The target was excisionase from Actinomycetes.

Target sequence: MGPDDKLLTPAELAEWRGTTIRSLAQERYMGRGPKFLKLGTRTVRYRVKDVREWLDESTRTITEG

Starting antibody Fv, with VH and VL each numbered sequentially: VH: QVQLVQSGAEVKKPGASVKVSCKASGYTFTFYIMHWVRQAPGQGLEWMGYILPFLYMIKYNEKFKGKATMTSDTSASTAYMELSSLRSDDTAVYYCARSRVPNAGMAYWGQGTTVTVSS VL: DIVMTQSPSTLSASVGDRVTITCKASQSSIFSLAWYQQKPGKAPKLLISDKGKLQSGVPSRFSGSGSGTEFTLTISSLQPDDFATYFCQQRLFLRWTFGQGTKLEIK

Predicted complex (target, then binder):
Amino acid sequence: MGPDDKLLTPAELAEWRGTTIRSLAQERYMGRGPKFLKLGTRTVRYRVKDVREWLDESTRTITEG
Amino acid sequence: QVQLVQSGAEVKKPGASVKVSCKASGYTFTFYIMHWVRQAPGQGLEWMGYILPFLYMIKYNEKFKGKATMTSDTSASTAYMELSSLRSDDTAVYYCARSRVPNAGMAYWGQGTTVTVSS
Amino acid sequence: DIVMTQSPSTLSASVGDRVTITCKASQSSIFSLAWYQQKPGKAPKLLISDKGKLQSGVPSRFSGSGSGTEFTLTISSLQPDDFATYFCQQRLFLRWTFGQGTKLEIK
Repeated sequence: MGPDDKLLTPAELAEWRGTTIRSLAQERYMGRGPKFLKLGTRTVRYRVKDVREWLDESTRTITEG
Repeated sequence: QVQLVQSGAEVKKPGASVKVSCKASGYTFTFYIMHWVRQAPGQGLEWMGYILPFLYMIKYNEKFKGKATMTSDTSASTAYMELSSLRSDDTAVYYCARSRVPNAGMAYWGQGTTVTVSS
Repeated sequence: DIVMTQSPSTLSASVGDRVTITCKASQSSIFSLAWYQQKPGKAPKLLISDKGKLQSGVPSRFSGSGSGTEFTLTISSLQPDDFATYFCQQRLFLRWTFGQGTKLEIK
């Protein structure tokens, strides 16, 4: 499995982003943030590839909310 | 306390290569962008590229593609930059610097590594 | 490719002066411009980061402003410690570009 398929938990992503698991969940609810995978009924994961794409898009599409 | 300590000065002949190291401490190495920046004598700062281990990202300024190779050793919290096919105009001070994603500012800098390329 | 052009290239001033250094971008930037101070033989020091945020330990006489393609660094009352070279730096699309520098000299 290459780096593009590596999965991050919400906890790992929250720690890296300096935010909370709750804040990430709110982003997902609002249709914001990186693409995510629902694995089963309650499990969320983020592919490294999708986080990279989100970061790249966030720096191209400039929105001040 | 965040600290970036670079390897020592190098004197090289044209055509050689050099590998500069930047050892980081005081923070989670993989979470932050490590930049490389050069400064030729009497000149300004020039961004060369970065590595971000957490997302397996490496990006080069187009000017330095083929000249510079950036790597890291996460177990040693160390970033590396190798310069190949050295020319006299590669003579410069080379800095590593850390920034936070997505911030512009590089708040922590290494002390710099002087690379001198002379015949 | 973004080009950052600073003006002036060299600025002579006296202690107590109000000093303004301008940085112009070749493309509009709405998020991220930083300012650095560098003294001879030393690594650059970050003064101001995104949206004019003053870094810890940087005197309040330093301020950054601007939007679009033009940004300024202002020193409201120049002190002896402020004689140095100043660089602007922009981030756009995960690429970083420095201005060519402005050398601030004592008159």

Every structure and binding effect here came from a prediction model, so treat them as plausible estimates rather than measurements.

## Step 1: VH L52Y, VL F31Y

VH L52 grazed target W16, and VL F31 lay against target T63 and E64. With both mutated to tyrosine, predicted association was strongly disfavored relative to the starting design, which remained the reference.

VH Y52 hydrogen-bonded to target W16, and VL Y31 to the backbone of target R60. However, the binder shifted, losing the hydrogen bonds from the VH F31 backbone to target W16 and from VH Y56 to target K6. The new bonds apparently did not compensate.

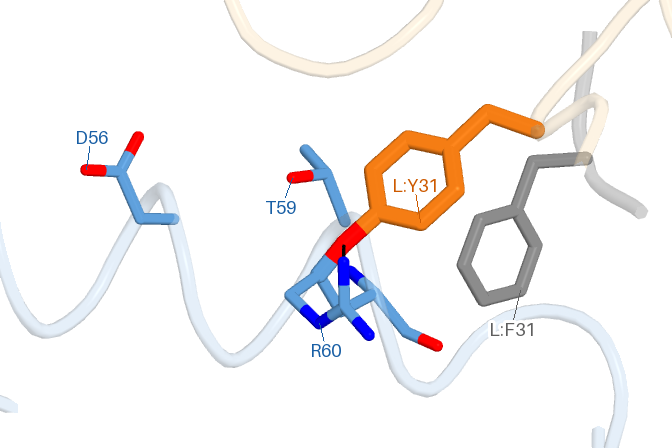
VL F31Y near target D56, T59 and R60, with the old binder overlaid on the new pose (old side chain gray, new orange, target blue). Only one of the repeated predictions is pictured each time, with dashes for its possible hydrogen bonds; the discussion ignores those that don't recur across predictions.

## Step 2: VH L52I, VH Y56N, VL R91I

VH Y56 rested on target P3 and K6, hydrogen-bonding to K6 and, through its backbone, to R52. VH L52 and VL R91 only brushed target W16 and T59, respectively. Set against the reference, the variant's computed binding was far inferior.

No reliable pose emerged. Losing the tyrosine ring was a plausible cause, but it was not tested alone.

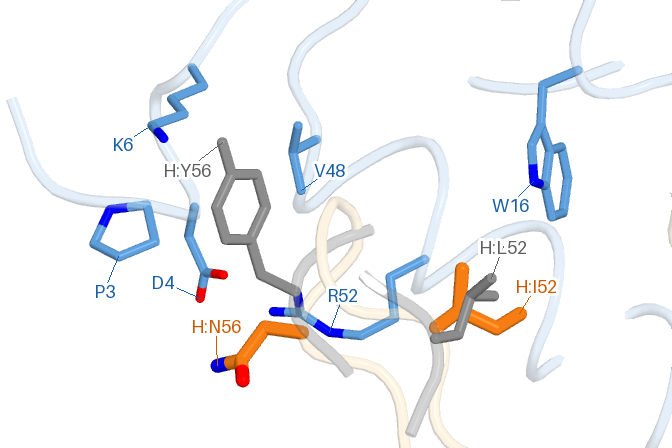
VH Y56N and L52I with target P3, K6, W16 and R52.

## Step 3: VH F31R, VL F31G

VH F31 covered target E15 and W16, while VL F31 met target T63 and E64. The prediction was that replacing both would make the binder bind much worse.

VH R31 formed a salt bridge with target E15 and kept the backbone bond to W16, but VL G31 had no lasting contact. The pose moved, and VH Y56 lost its backbone bond to target R52. A charge pair seemed poor compensation for both rings.

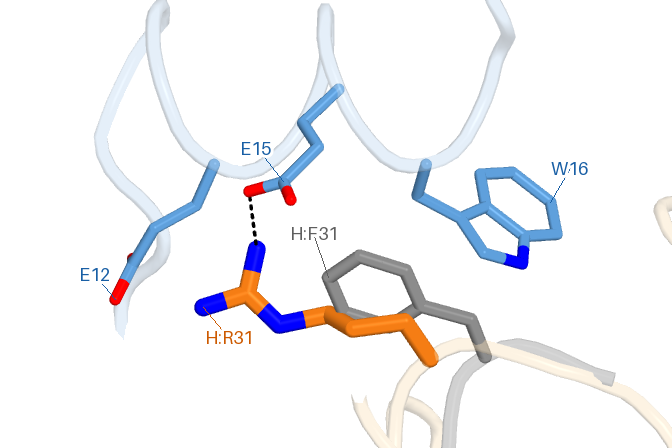
VH F31R beside target E12, E15 and W16.

## Step 4: VH F31K, VL F31K, VL F93W

The same two phenylalanines became lysines, and VL F93, which leaned on target R60, became tryptophan. With these mutations applied, modelled binding fell sharply.

VH K31 paired with target E15 and still contacted W16, and VL W93 stayed on target R60. VL K31 hardly reached the target, and the VH Y56 bond to target R52 disappeared again. That loss may have outweighed the salt bridge.

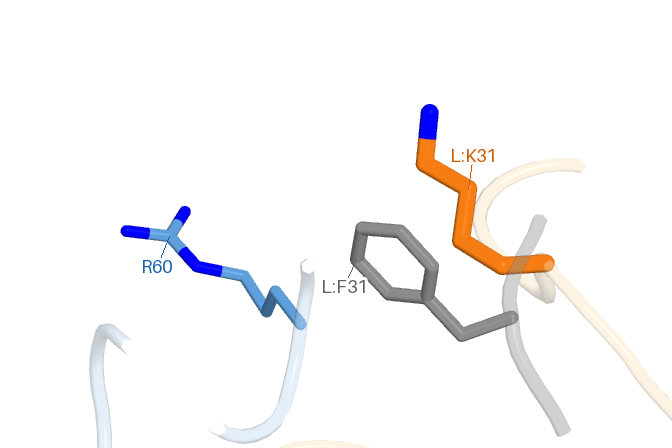
VL F31K near target R60, with the old binder overlaid on the new pose.

## Step 5: VH F54L, VL F31N

VH F54 sat against target L8 and W16, and VL F31 against target T63 and E64. For the double mutant, predicted association was much less favorable than for the reference.

VH L54 kept the same partners, while VL N31 merely skimmed target I62. The shifted pose added packing elsewhere, on target E12, W16 and L55, but broke the VH Y56 bond to target R52. Extra contacts did not guarantee a better design.

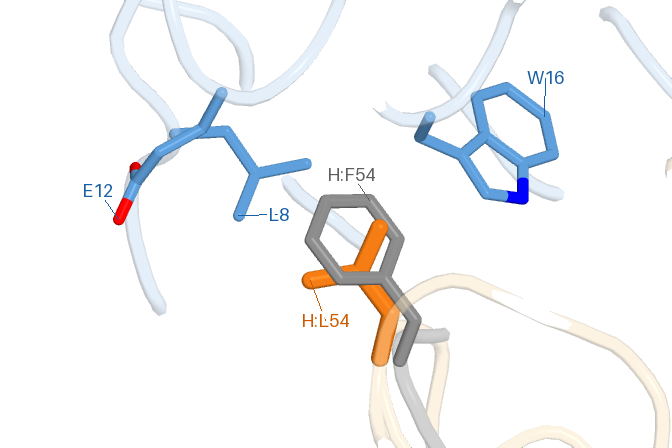
VH F54L beside target L8, E12 and W16.

## Step 6: VH F54K, VH L55Q

VH L55 nestled among target W16, V48, V51 and R52, its backbone bonded to R52, while VH F54 covered target L8 and W16. Compared with the reference, this variant was far inferior in predicted binding.

The binder could not be placed with confidence. Lysine and glutamine pay a price for shedding water, which this largely hydrophobic patch probably could not repay.

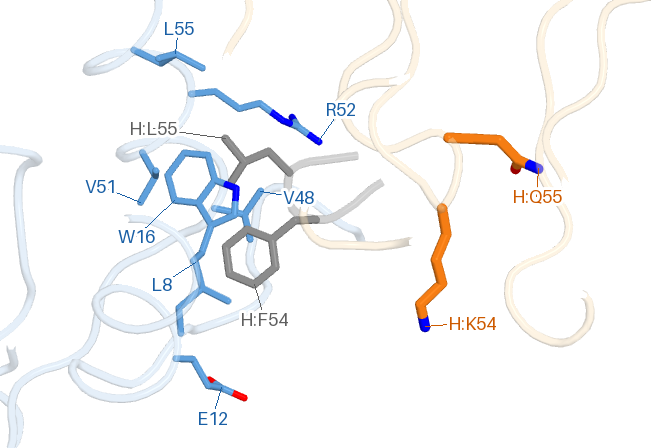
VH L55Q and F54K overlaid on the earlier pose, with target L8, W16, V48 and V51.

## Step 7: VH F54I, VH L55Q, VL L94M

The same VH pair on the target's W16 patch was mutated, along with VL L94, which touched target L55 and T59. With these changes, the binder was expected to bind far worse.

Again the pose was uncertain. Keeping VH 54 hydrophobic did not rescue a design carrying VH Q55, although isoleucine's branched shape could have caused its own trouble.

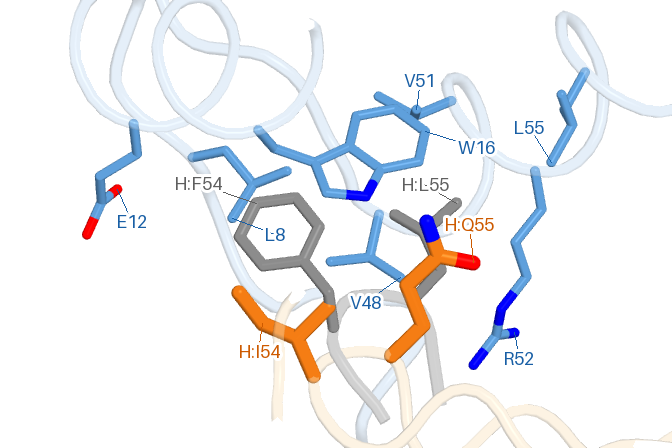
VH L55Q and F54I overlaid on the earlier pose, with target L8, W16, V48 and V51.

## Step 8: VH L55Q, VL R91K

This time VH F54 was left intact. The mutations replaced VH L55, in its hydrophobic site, and VL R91, at the edge of target T59. Computed binding dropped steeply.

There was no dependable pose to inspect. Since the VL mutation was conservative and every design with VH L55Q fared badly, that glutamine was the likeliest culprit, though never isolated.

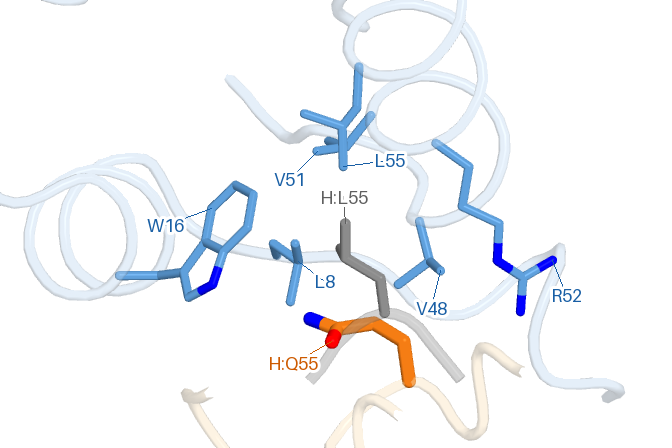
VH L55Q overlaid on the earlier pose, with target W16, V48, V51 and R52.

## Step 9: VH F54L, VL F93N, VL L94N

VH F54 contacted target L8 and W16, VL F93 target R60, and VL L94 target L55 and T59. For the triple mutant, modelled association was heavily disfavored.

Both asparagines made only glancing contacts. VH L54 retained its partners, but as in step 5, the binder moved and VH Y56 lost its bond to target R52. The repetition suggested that the VH F54 ring helped seat the loop.

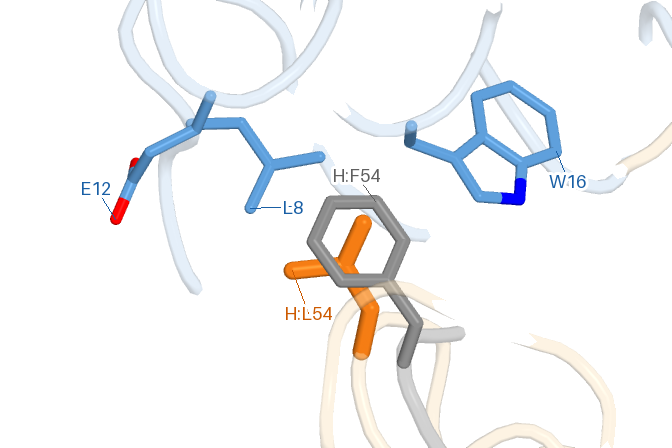
VH F54L with target L8, E12 and W16.

## Step 10: VH V101Y, VL F93N, VL L94R

VH V101 rested on target L55, while VL F93 and L94 together covered target L55, T59 and R60. Set against the reference, the variant showed superior predicted binding and became the new reference.

In the altered pose, VH Y101 lightly touched target W16, R17 and L55, and VL N93 grazed target T61. VL R94 sat near target R60, normally a repulsive pairing. These contacts did not explain the gain.

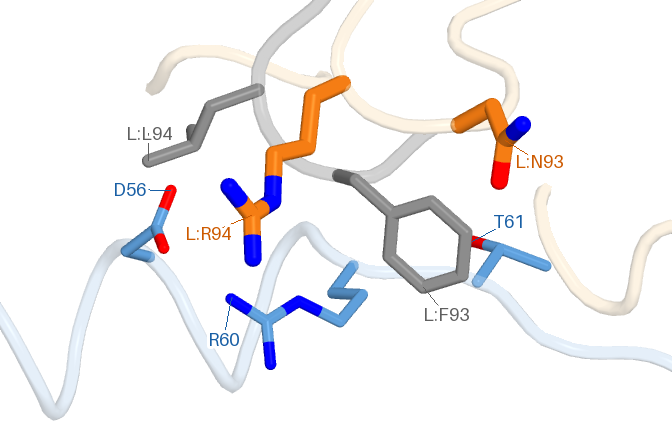
VL L94R and F93N near target D56, R60 and T61, with the old binder overlaid on the new pose.

## Step 11: VH K59G, VL R91N

In the new reference, VH K59 formed a salt bridge with target D56, and VL R91 brushed target T59. With both mutated, the binder was predicted to bind better, so both mutations were carried forward.

VH G59 made no persistent contact, and VL N91 remained marginal. The pose adjusted, bringing VH Y56 onto target V48. Removing positive charge near an arginine-bearing helix may have helped, or the glycine may have let the binder settle differently.

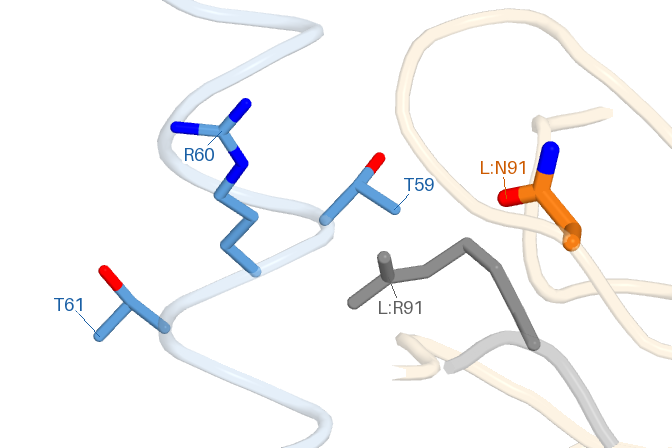
VL R91N beside target T59, R60 and T61.

## Step 12: VL F31S, VL S32N

By now VL F31 only skimmed target S58, T59 and T61, and VL S32 had no consistent partner. When these mutations were applied, expected binding went far down.

VL S31 grazed target T59, and VL N32 found no stable contact. The binder shifted, and VH Y101 gained a hydrogen bond to target D56. Even a loosely touching ring at VL 31 may have helped orient the Fv.

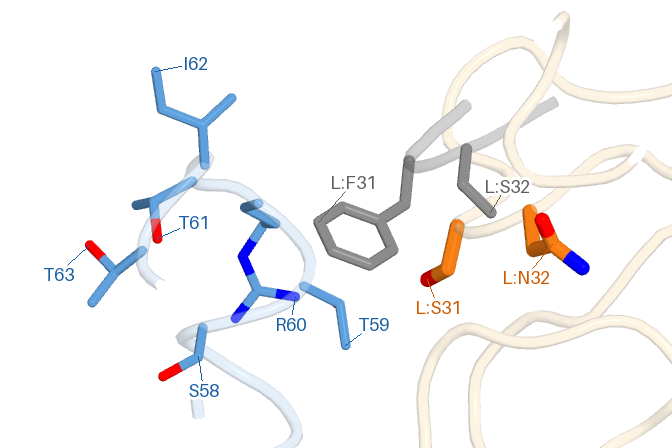
VL F31S and S32N alongside target S58 through T63.

## Step 13: VH F31K, VH I33D, VH M57Y

VH F31 lay on target E15 and W16, VH M57 lay on target R52, and VH I33 had no regular contact. Predicted association for this variant was strongly disfavored relative to the reference.

No trustworthy pose was obtained. Losing the VH F31 ring echoed steps 3 and 4, but the added acid or the bulkier tyrosine could also have been responsible.

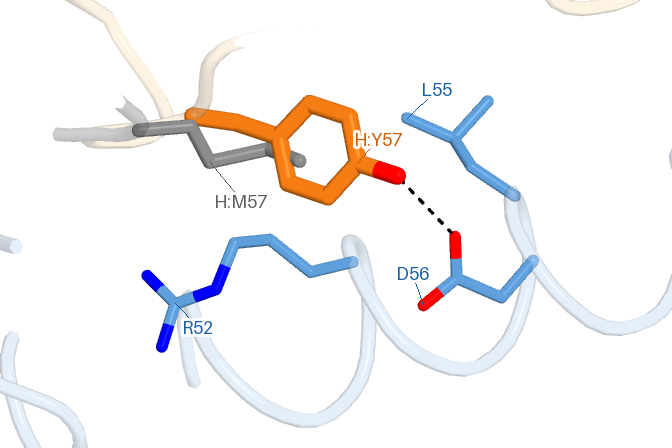
VH M57Y near target R52, L55 and D56.

## Step 14: VH Y56F, VL F31W, VL D50S

VH Y56 contacted target P3, K6 and V48, and now hydrogen-bonded only through its backbone, to R52. VL F31 sat loosely around target T59, and VL D50 grazed target I62. The variant's modelled binding proved superior, and it replaced the reference.

VH F56 kept all those contacts, so the hydroxyl looked dispensable. VL W31 spread across target D56, T59 and R60. VL S50 had no firm contact, but VL K51 settled on target I62. The larger indole surface was an appealing explanation, though the three effects could not be separated.

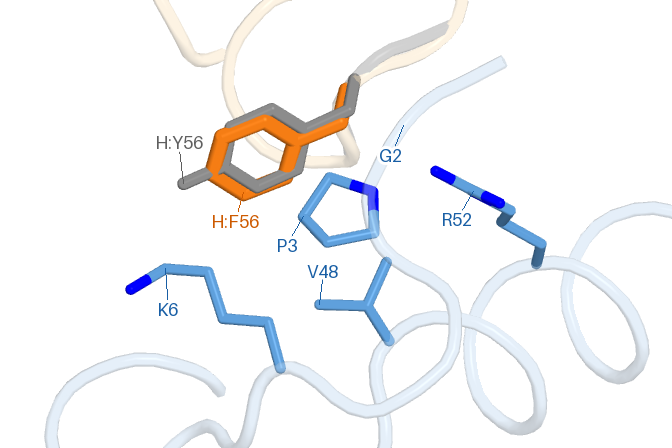
VH Y56F among target P3, K6, V48 and R52.

## Step 15: VH F54V, VH N103P

VH F54 still covered target L8 and W16, and VH N103 lay against target T59. The binder was predicted to bind much worse with these mutations.

Its placement was unresolved. Valine may have been too short for the patch, or proline may have distorted CDR-H3.

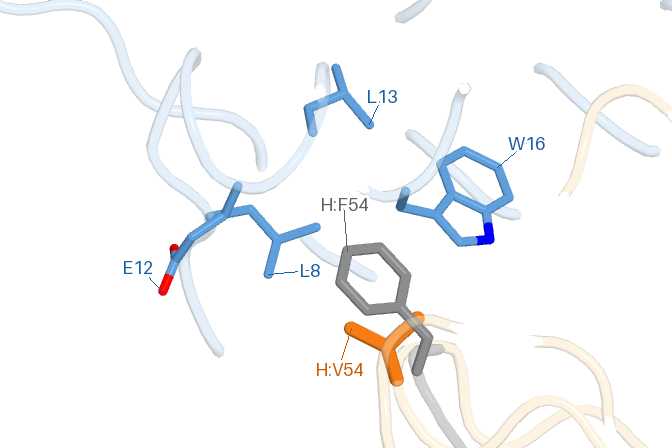
VH F54V near target L8, E12, L13 and W16.

## Step 16: VH F56L, VH Y101K

VH F56 sat among target P3, K6 and V48, and VH Y101 now rested on target L55. With both replaced, computed binding went down, and the reference stood.

VH L56 kept target P3, K6 and the backbone bond to R52, but lost V48. VH K101 had no steady partner, and VL W31 came away from target D56 and T59. Thinner packing across both chains probably accounted for the decline.

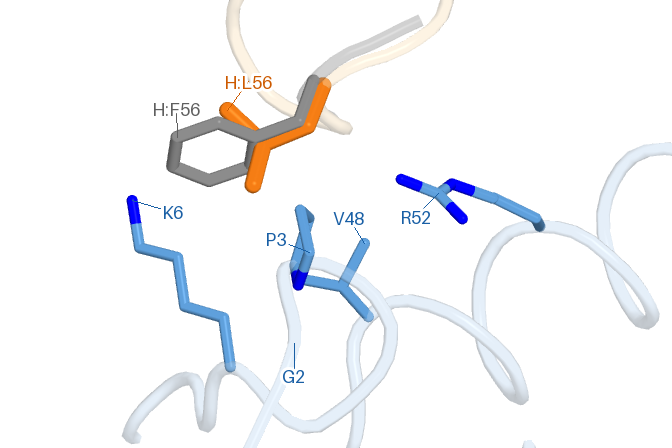
VH F56L among target P3, K6, V48 and R52.

## The resulting design

The best design came from step 14, with far better predicted binding than the start and a confidently modelled interface. It carried VH Y56F, K59G and V101Y, plus VL F31W, D50S, R91N, F93N and L94R.

Its sequence: VH: QVQLVQSGAEVKKPGASVKVSCKASGYTFTFYIMHWVRQAPGQGLEWMGYILPFLFMIGYNEKFKGKATMTSDTSASTAYMELSSLRSDDTAVYYCARSRYPNAGMAYWGQGTTVTVSS VL: DIVMTQSPSTLSASVGDRVTITCKASQSSIWSLAWYQQKPGKAPKLLISSKGKLQSGVPSRFSGSGSGTEFTLTISSLQPDDFATYFCQQNLNRRWTFGQGTKLEIK

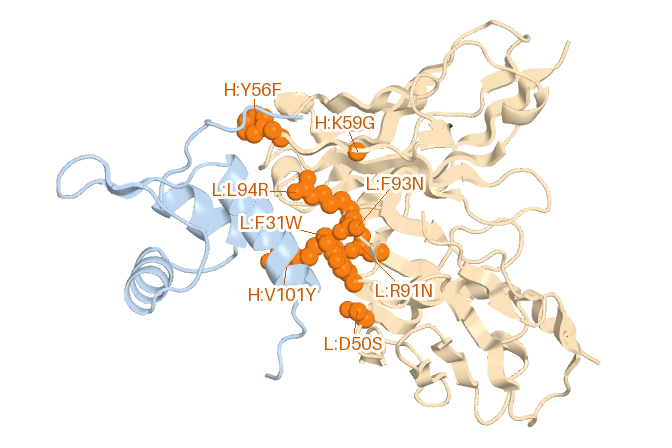
The whole complex, with the target pale blue, the binder pale orange and the mutated side chains as orange spheres.

## What the predictions favored

The predictions favored hydrophobic coverage around target W16: phenylalanines at VH 31 and 54, and leucine at VH 55 reaching target V48 and V51. An aromatic at VH 56 suited target P3, K6 and V48. Target R52 was held by backbone bonds from VH 55 and 56 and by packing from VH M57.

Along target L55 to R60, the preferred design used large rings at VH 101 and VL 31, supported by VH P102 and N103. Its VL R94 formed a salt bridge with target D56.

Because mutations always came in groups, individual preferences remained inferences. The predictions argued against glutamine at VH 55, non-aromatic residues at VH 54, small or charged residues at VL 31, and trading the VH F31 ring for a salt bridge to target E15.